Target, a Micromonospora WXG100 family type VII secretion target protein: MASIEEVKAGINQFGQQTQQNVAQLRAVHQSLEQSLSMLRAVTAGTGHPAVGEAIARMEQVRAKLDEASQLAMGAVEATRQYASGF

Starting design, a 66-residue minibinder: SMREAVNEAIEFKSELADNELSKLFDILIDTAKEFGAPEIERQFRSHLSKNKEILYRMIEDLKKML

The site was a long helical surface, with hydrophobic target residues such as Phe14, Leu32, Leu39 and Val61 among polar ones such as Ser35, Arg57 and Lys64. Both binder helices lay along it. All structures and binding outcomes here were computed, and none was measured.

## Variant 1

The substitutions p.Ile40Trp and p.Met65Phe replaced binder residues lying against target Met38 and Leu39, and target Ile11, Phe14 and Thr79, respectively. The predicted loss was large. The binder shifted, and its Met2 left target Ala78 and Tyr82, suggesting that one or both rings fitted the original pose poorly.

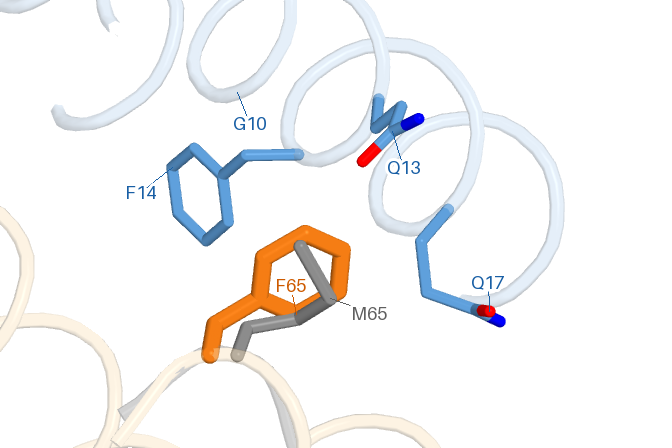
Substitution p.Met65Phe (old side chain gray, overlaid on the new pose; new one orange) near target Gln13, Phe14 and Gln17 (blue). These views use one predicted model apiece and draw its polar contacts as dashes; only those that persist from model to model count as bonds in the text.

## Variant 2

Here p.Leu24Ile, p.His47Asn and p.Asp61Asn altered contacts centred on target Val61, Ser31 and Phe14, respectively. The variant came out behind in the prediction. In a shifted pose, binder Ile24 met target Arg57 and Met58, while binder Asn47 hydrogen-bonded to target Ser35 but lacked the histidine's packing, a possible cost.

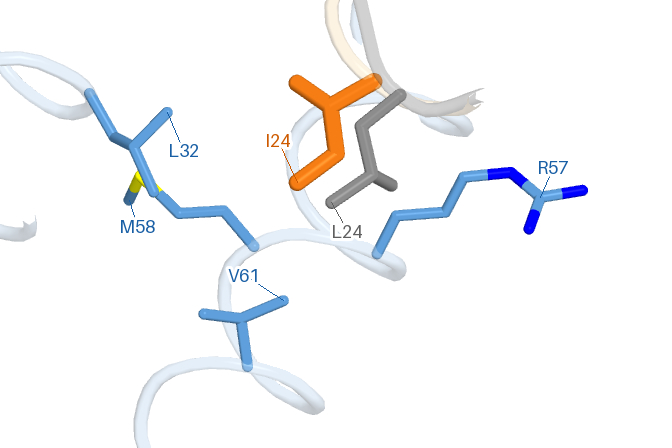
Substitution p.Leu24Ile, overlaid on the new pose, with target Arg57, Met58 and Val61.

## Variant 3

Before p.Met2His and p.Phe12Ile, the methionine touched target Ala78, Thr79 and Tyr82, and the phenylalanine covered target Lys64, Glu67, Ala68 and Leu71. The pair was predicted to impair binding. Binder His2 hydrogen-bonded to target Thr79, and binder Ile12 kept the ring's partners, though both probably buried less hydrophobic surface.

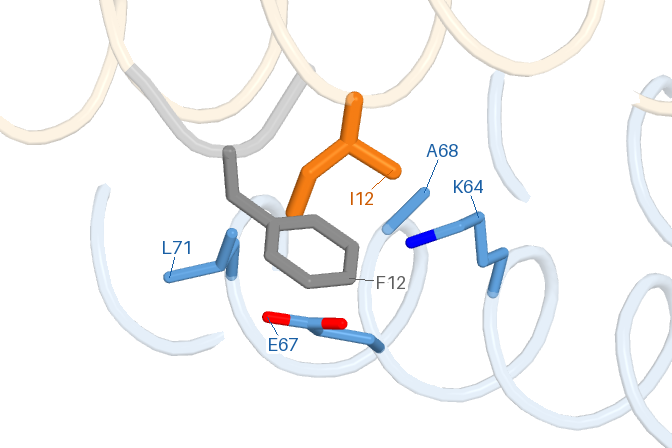
Substitution p.Phe12Ile with target Lys64, Glu67, Ala68 and Leu71.

## Variant 4

This variant combined p.Lys13Arg, p.Phe25Ile and p.Asn51Ser. The lysine had hydrogen-bonded to target Ala68's backbone, the phenylalanine had touched target Leu32 and Val61, and the asparagine target Leu65. A predicted loss followed. Arginine preserved the bond, but isoleucine missed target Val61 and serine made little contact, so thinner packing was a plausible cause.

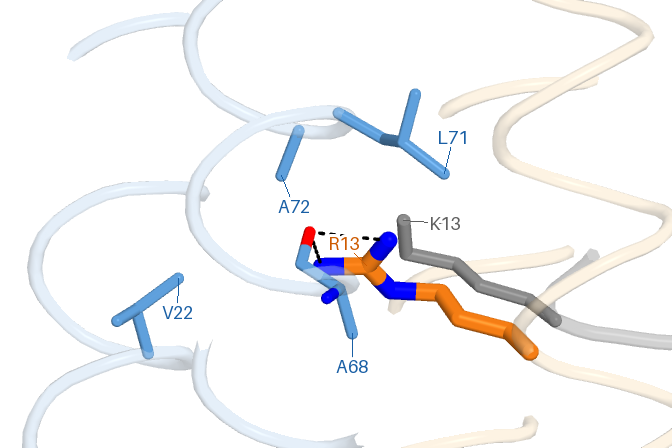
Substitution p.Lys13Arg with target Ala68, Leu71 and Ala72.

## Variant 5

In the first binder helix, p.Leu24Tyr, p.Phe25Leu and p.Ile27Val changed a cluster facing target Leu32, Arg57, Gln60 and Val61. The variant came out ahead in the prediction and became the baseline. Binder Tyr24 spanned target Arg57, Gln60, Val61 and Lys64, its flat ring perhaps suiting the long side chains there. Binder Leu25 kept the phenylalanine's partners, and binder Val27 added target Glu53.

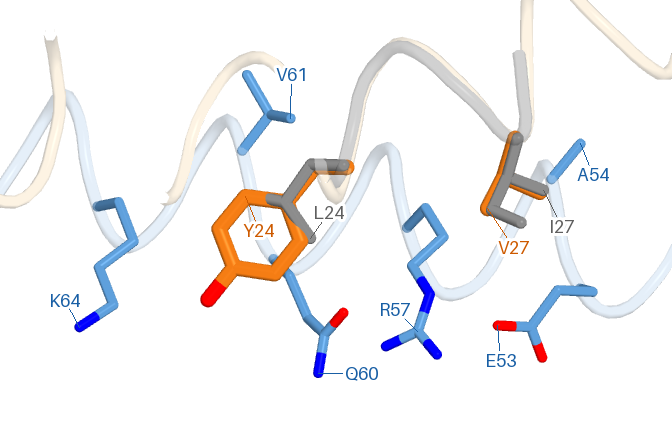
Substitutions p.Leu24Tyr and p.Ile27Val with target Glu53, Arg57, Gln60, Val61 and Lys64.

## Variant 6

Next, p.Ile40Asp replaced a side chain resting on target Met38, Leu39 and Val42, and p.His47Tyr one hydrogen-bonded to target Ser31 and Ser35. The predicted loss was severe, and the binder could not be placed reliably. A carboxylate on a hydrophobic patch was a likely liability, and tyrosine may have been too bulky.

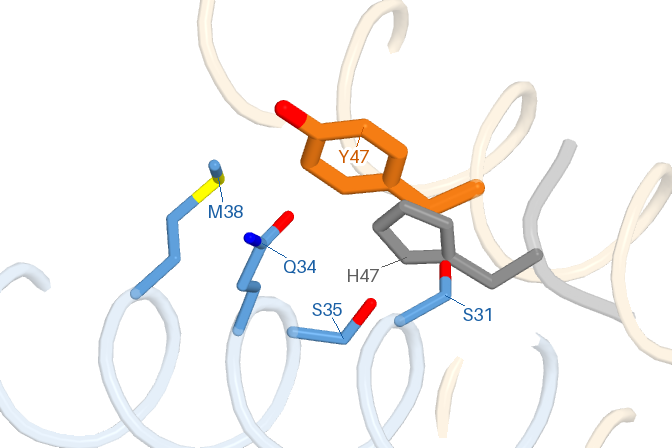
Substitution p.His47Tyr, overlaid on the new pose, with target Ser31 and Ser35.

## Variant 7

The substitutions p.Glu8Met, p.Phe44Asp and p.Leu62Phe affected packing against target Leu71, the target patch from Leu32 to Leu39, and target Phe14, respectively. They were predicted to impair binding greatly. No dependable pose emerged, though putting a charge among the target's leucines seemed the likeliest cause.

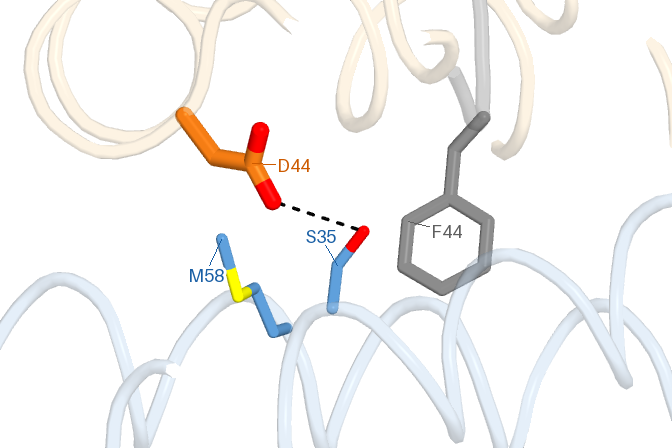
Substitution p.Phe44Asp, overlaid on the new pose, with target Ser35 and Met58.

## Variant 8

With p.Tyr24Met and p.Leu28Met, methionines replaced the ring spanning target Arg57 to Lys64 and the leucine on target Ala54. The variant fell far behind in the prediction. Binder Met28 met target Leu36, while binder Met24 turned toward target Leu32 and Met58. Its departure from target Gln60, Val61 and Lys64 may have been costly.

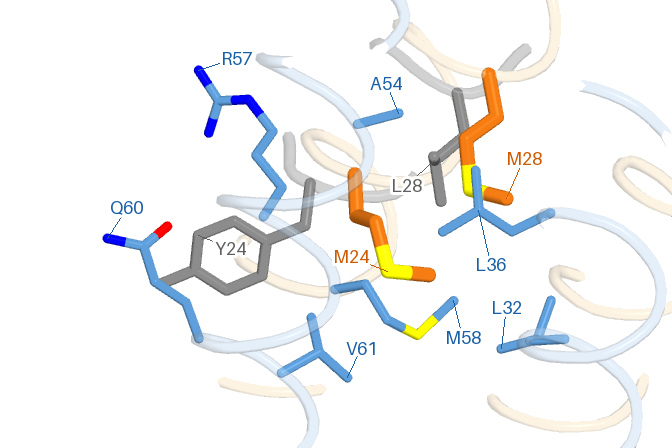
Substitutions p.Tyr24Met and p.Leu28Met with target Leu32, Leu36, Arg57 and Met58.

## Variant 9

The same ring was removed by p.Tyr24Leu, while p.His47Gln changed the partner of target Ser31, Leu32 and Ser35. A large predicted loss resulted. Binder Leu24 reached target Leu32 and Met58 but missed Gln60 and Lys64, and the glutamine only grazed the target. Either change could have contributed.

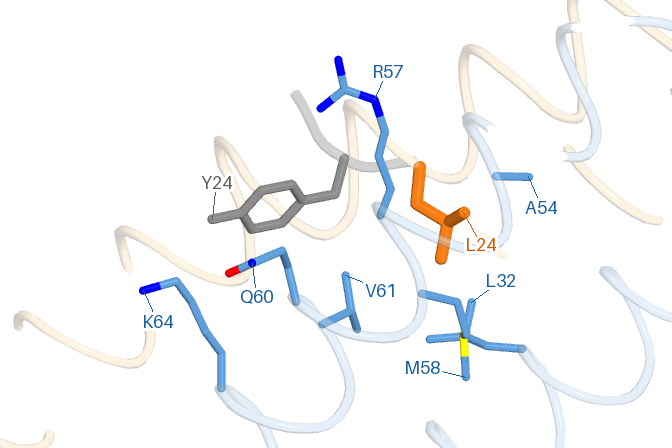
Substitution p.Tyr24Leu with target Leu32, Arg57, Met58 and Val61.

## Variant 10

Binder leucines on target Ala54 and Phe14 were exchanged by p.Leu28Pro and p.Leu62Ala. The pair brought a predicted gain and was carried forward. The alanine still touched target Phe14, and the proline met target Ala54, Arg57 and Met58. Target Arg57 also gained a salt bridge with binder Asp26 and a hydrogen bond with binder Lys23's backbone. Proline interrupts helical hydrogen bonding and may have reshaped this turn favorably.

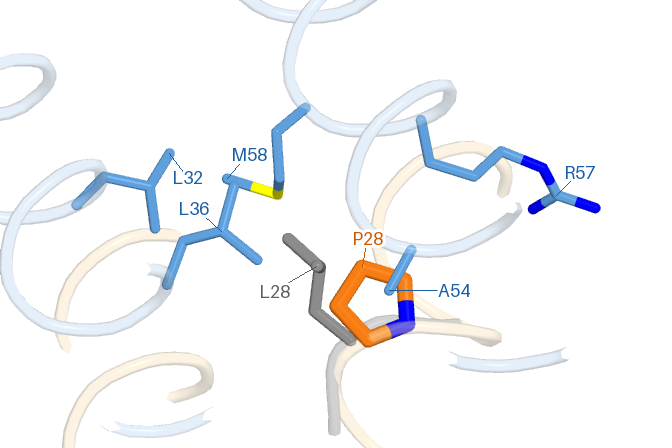
Substitution p.Leu28Pro with target Ala54, Arg57 and Met58.

## Variant 11

Here p.His47Gln, at the hydrogen bonds to target Ser31 and Ser35, accompanied p.Asp61Gln, beside target Phe14 and Gln17. Predicted binding was essentially unchanged, and the baseline stayed. Binder Gln47 bonded to both serines, apparently standing in for histidine, and binder Gln61 to target Asn21. In hindsight, this pointed toward the missing tyrosine in variant 9.

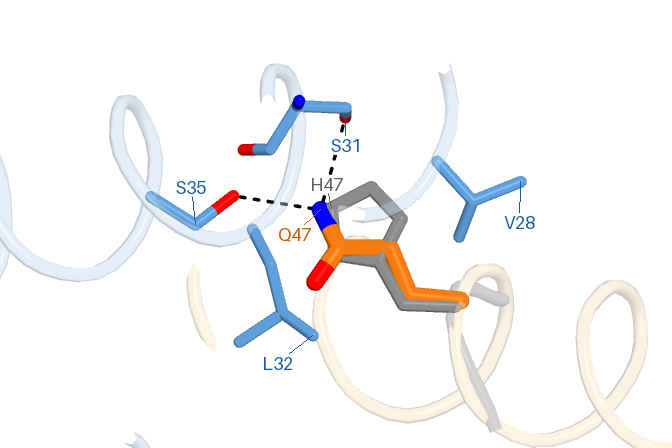
Substitution p.His47Gln with target Val28, Ser31, Leu32 and Ser35.

## Variant 12

The pair p.Ala32Gln and p.Gln43Tyr enlarged an alanine that scarcely reached target Leu39 and a glutamine hydrogen-bonded to target Ser35. The prediction put it far behind. Its pose was too uncertain to interpret, leaving crowding or a lost hydrogen bond as conjectures.

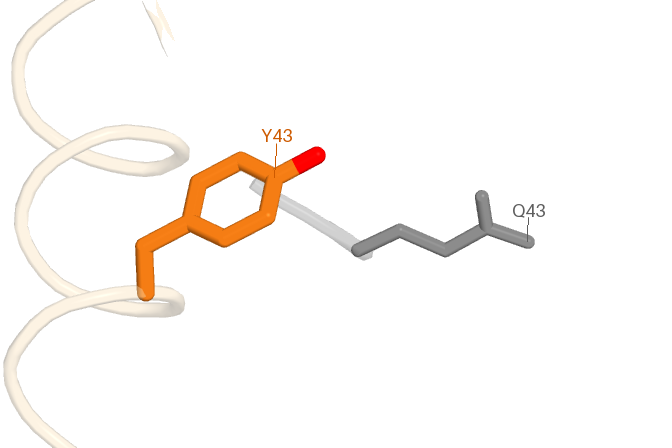
Substitution p.Gln43Tyr, with the old binder overlaid on the new pose.

## Variant 13

Before p.Arg57Lys and p.Met58Arg, the binder's arginine hydrogen-bonded to target Asn21 and Gln24, and its methionine lay against target Asn21. The change was predicted to impair binding sharply, with no trustworthy pose. Lysine may have bridged the two amides less well, or the added charge may have been poorly accommodated.

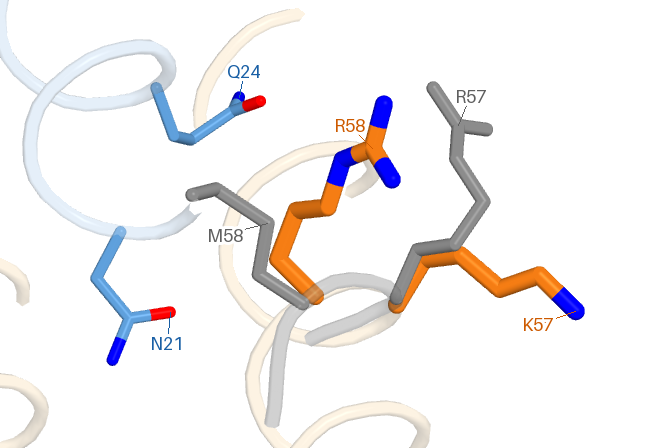
Substitutions p.Met58Arg and p.Arg57Lys, overlaid on the new pose, with target Asn21 and Gln24.

## Variant 14

The substitutions p.Glu8Arg and p.Asn51Leu replaced polar residues on target Leu71 and Leu65, respectively. They were predicted to improve binding and entered the baseline. Binder Arg8 stayed on target Leu71, while binder Leu51 joined target Val28 and Leu65. A hydrocarbon probably suited those neighbors better than an amide, although its effect was not isolated.

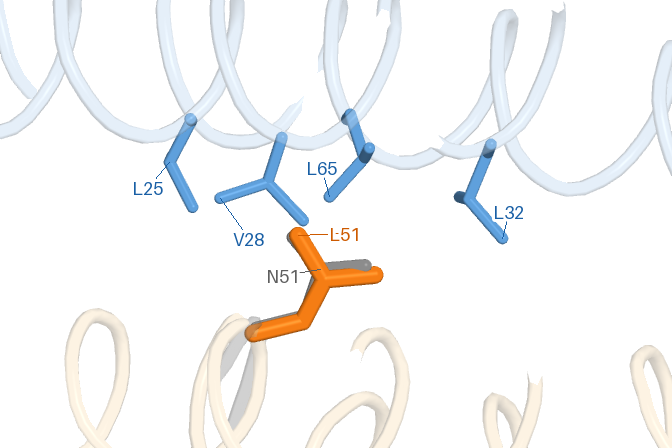
Substitution p.Asn51Leu with target Leu25, Val28, Leu32 and Leu65.

## Variant 15

Next, p.Lys13Leu changed a residue now marginally near target Ala68 and Ala72, and p.His47Gln revisited the bonds to target Ser31 and Ser35. The variant came out level in the prediction and was not retained. Glutamine again kept bonds to both serines, and the leucine's contact with target Ala68 apparently added little.

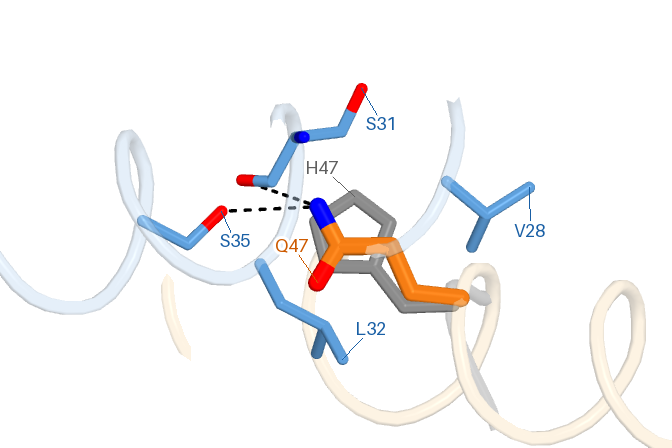
Substitution p.His47Gln beside target Val28, Ser31, Leu32 and Ser35.

## Variant 16

Near the binder's end, p.Asp61Ala and p.Met65Val shortened residues that together covered target Ile11, Phe14, Gln17 and Thr79. There was no clear predicted gain or loss, and the baseline stood. The alanine made little contact and the valine kept only target Phe14, suggesting that this end tolerated lighter packing.

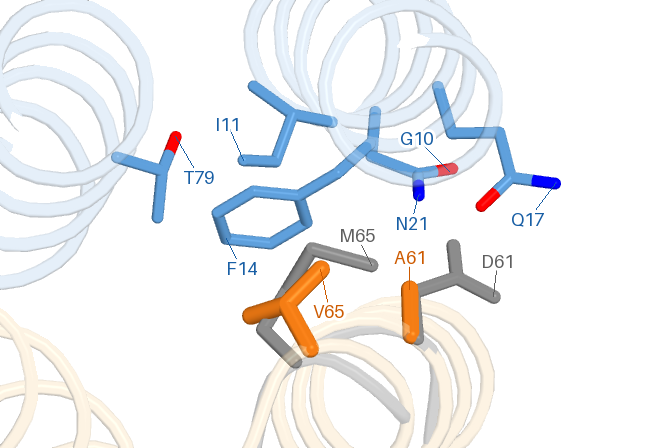
Substitutions p.Met65Val and p.Asp61Ala with target Ile11, Phe14, Gln17 and Thr79.

## Variant 17

This variant combined p.Ala9Val, p.Phe44Leu and p.Ile54Leu. The alanine had touched target Leu71; the phenylalanine target Leu32, Ser35, Leu36, Leu39 and Met58; and the isoleucine target Asn21, Gln24 and Leu25. The result was a predicted loss. Binder Leu44 retained only target Met58, the likeliest cause, since the other two positions kept most of their partners.

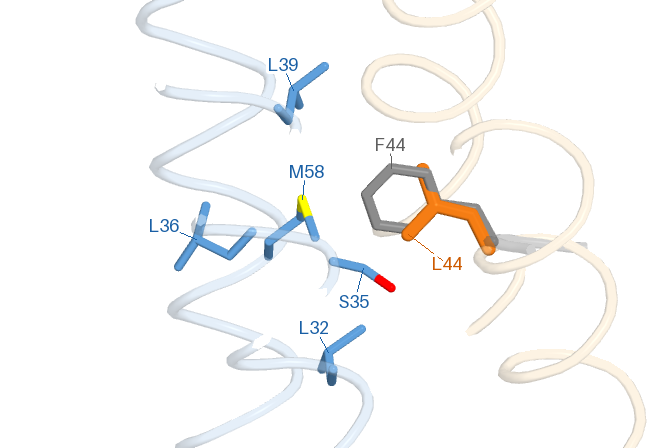
Substitution p.Phe44Leu with target Leu32, Leu36, Leu39 and Met58.

## Variant 18

With p.Leu25Arg and p.Leu51Met, the binder exchanged one leucine on target Leu32 and Met58 and another on target Val28 and Leu65. It came out far behind in the prediction. The methionine broadened its contacts, but the arginine found no stable partner, and target Arg57 lost its bonds to binder Lys23 and Asp26. Charge in a hydrophobic seat probably disturbed this region.

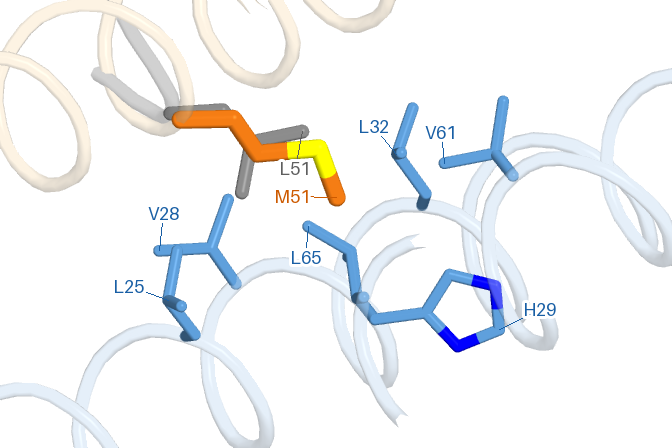
Substitution p.Leu51Met with target Val28, His29, Leu32, Val61 and Leu65.

## Variant 19

The substitutions p.Leu21Ile, p.Phe44Tyr and p.Leu51His altered packing on target Val61, the target's Leu32 to Leu39 patch, and target Val28 and Leu65, respectively. The predicted loss was large. Most contacts persisted, and the tyrosine hydrogen-bonded to target Leu36's backbone, so contacts did not explain the result. Burying polar groups may have carried a cost.

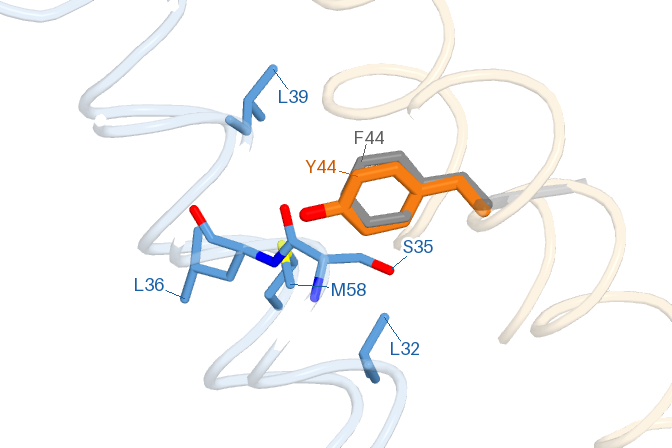
Substitution p.Phe44Tyr with target Leu32, Ser35, Leu36, Leu39 and Met58.

## What the predictions favored

Variant 14 was the best design, far ahead of the start in predicted binding. It carried p.Glu8Arg, p.Leu24Tyr, p.Phe25Leu, p.Ile27Val, p.Leu28Pro, p.Asn51Leu and p.Leu62Ala, and its interface was modelled with confidence.

Final sequence: SMREAVNRAIEFKSELADNELSKYLDVPIDTAKEFGAPEIERQFRSHLSKLKEILYRMIEDAKKML

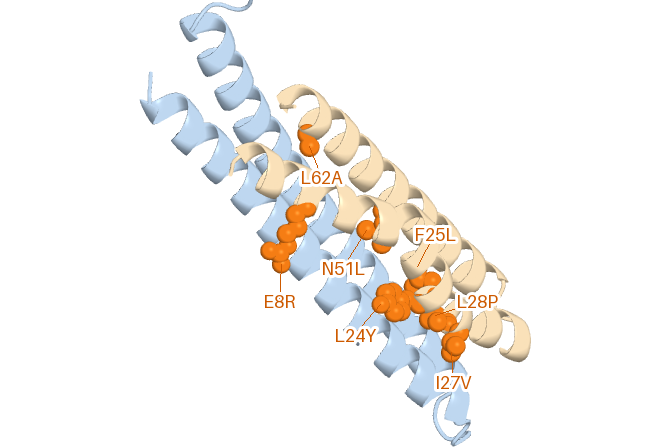
The final complex, with the target pale blue, the binder pale orange and side chains differing from the start as orange spheres.

Because substitutions always came in groups, individual preferences remained inferences. The predictions favored a hydrophobic binder centre, with Leu25, Ile40, Phe44 and Leu51 against target Val28, Leu32, Leu39, Met58 and Leu65. Beside it, they favored binder Tyr24 across target Gln60, Val61 and Lys64, and binder Pro28 in a turn whose Asp26 paired with target Arg57.

Polar target residues were best matched by hydrogen-bonding partners: binder Gln43 and either His47 or Gln47 at the target's serines, and binder Arg57 at target Asn21 and Gln24. Smaller side chains were tolerated at binder positions 61, 62 and 65. The predictions argued against charge at binder positions 25, 40, 44 and 58, large new rings at 40, 43, 47 and 65, and replacing either binder Tyr24 or Phe44.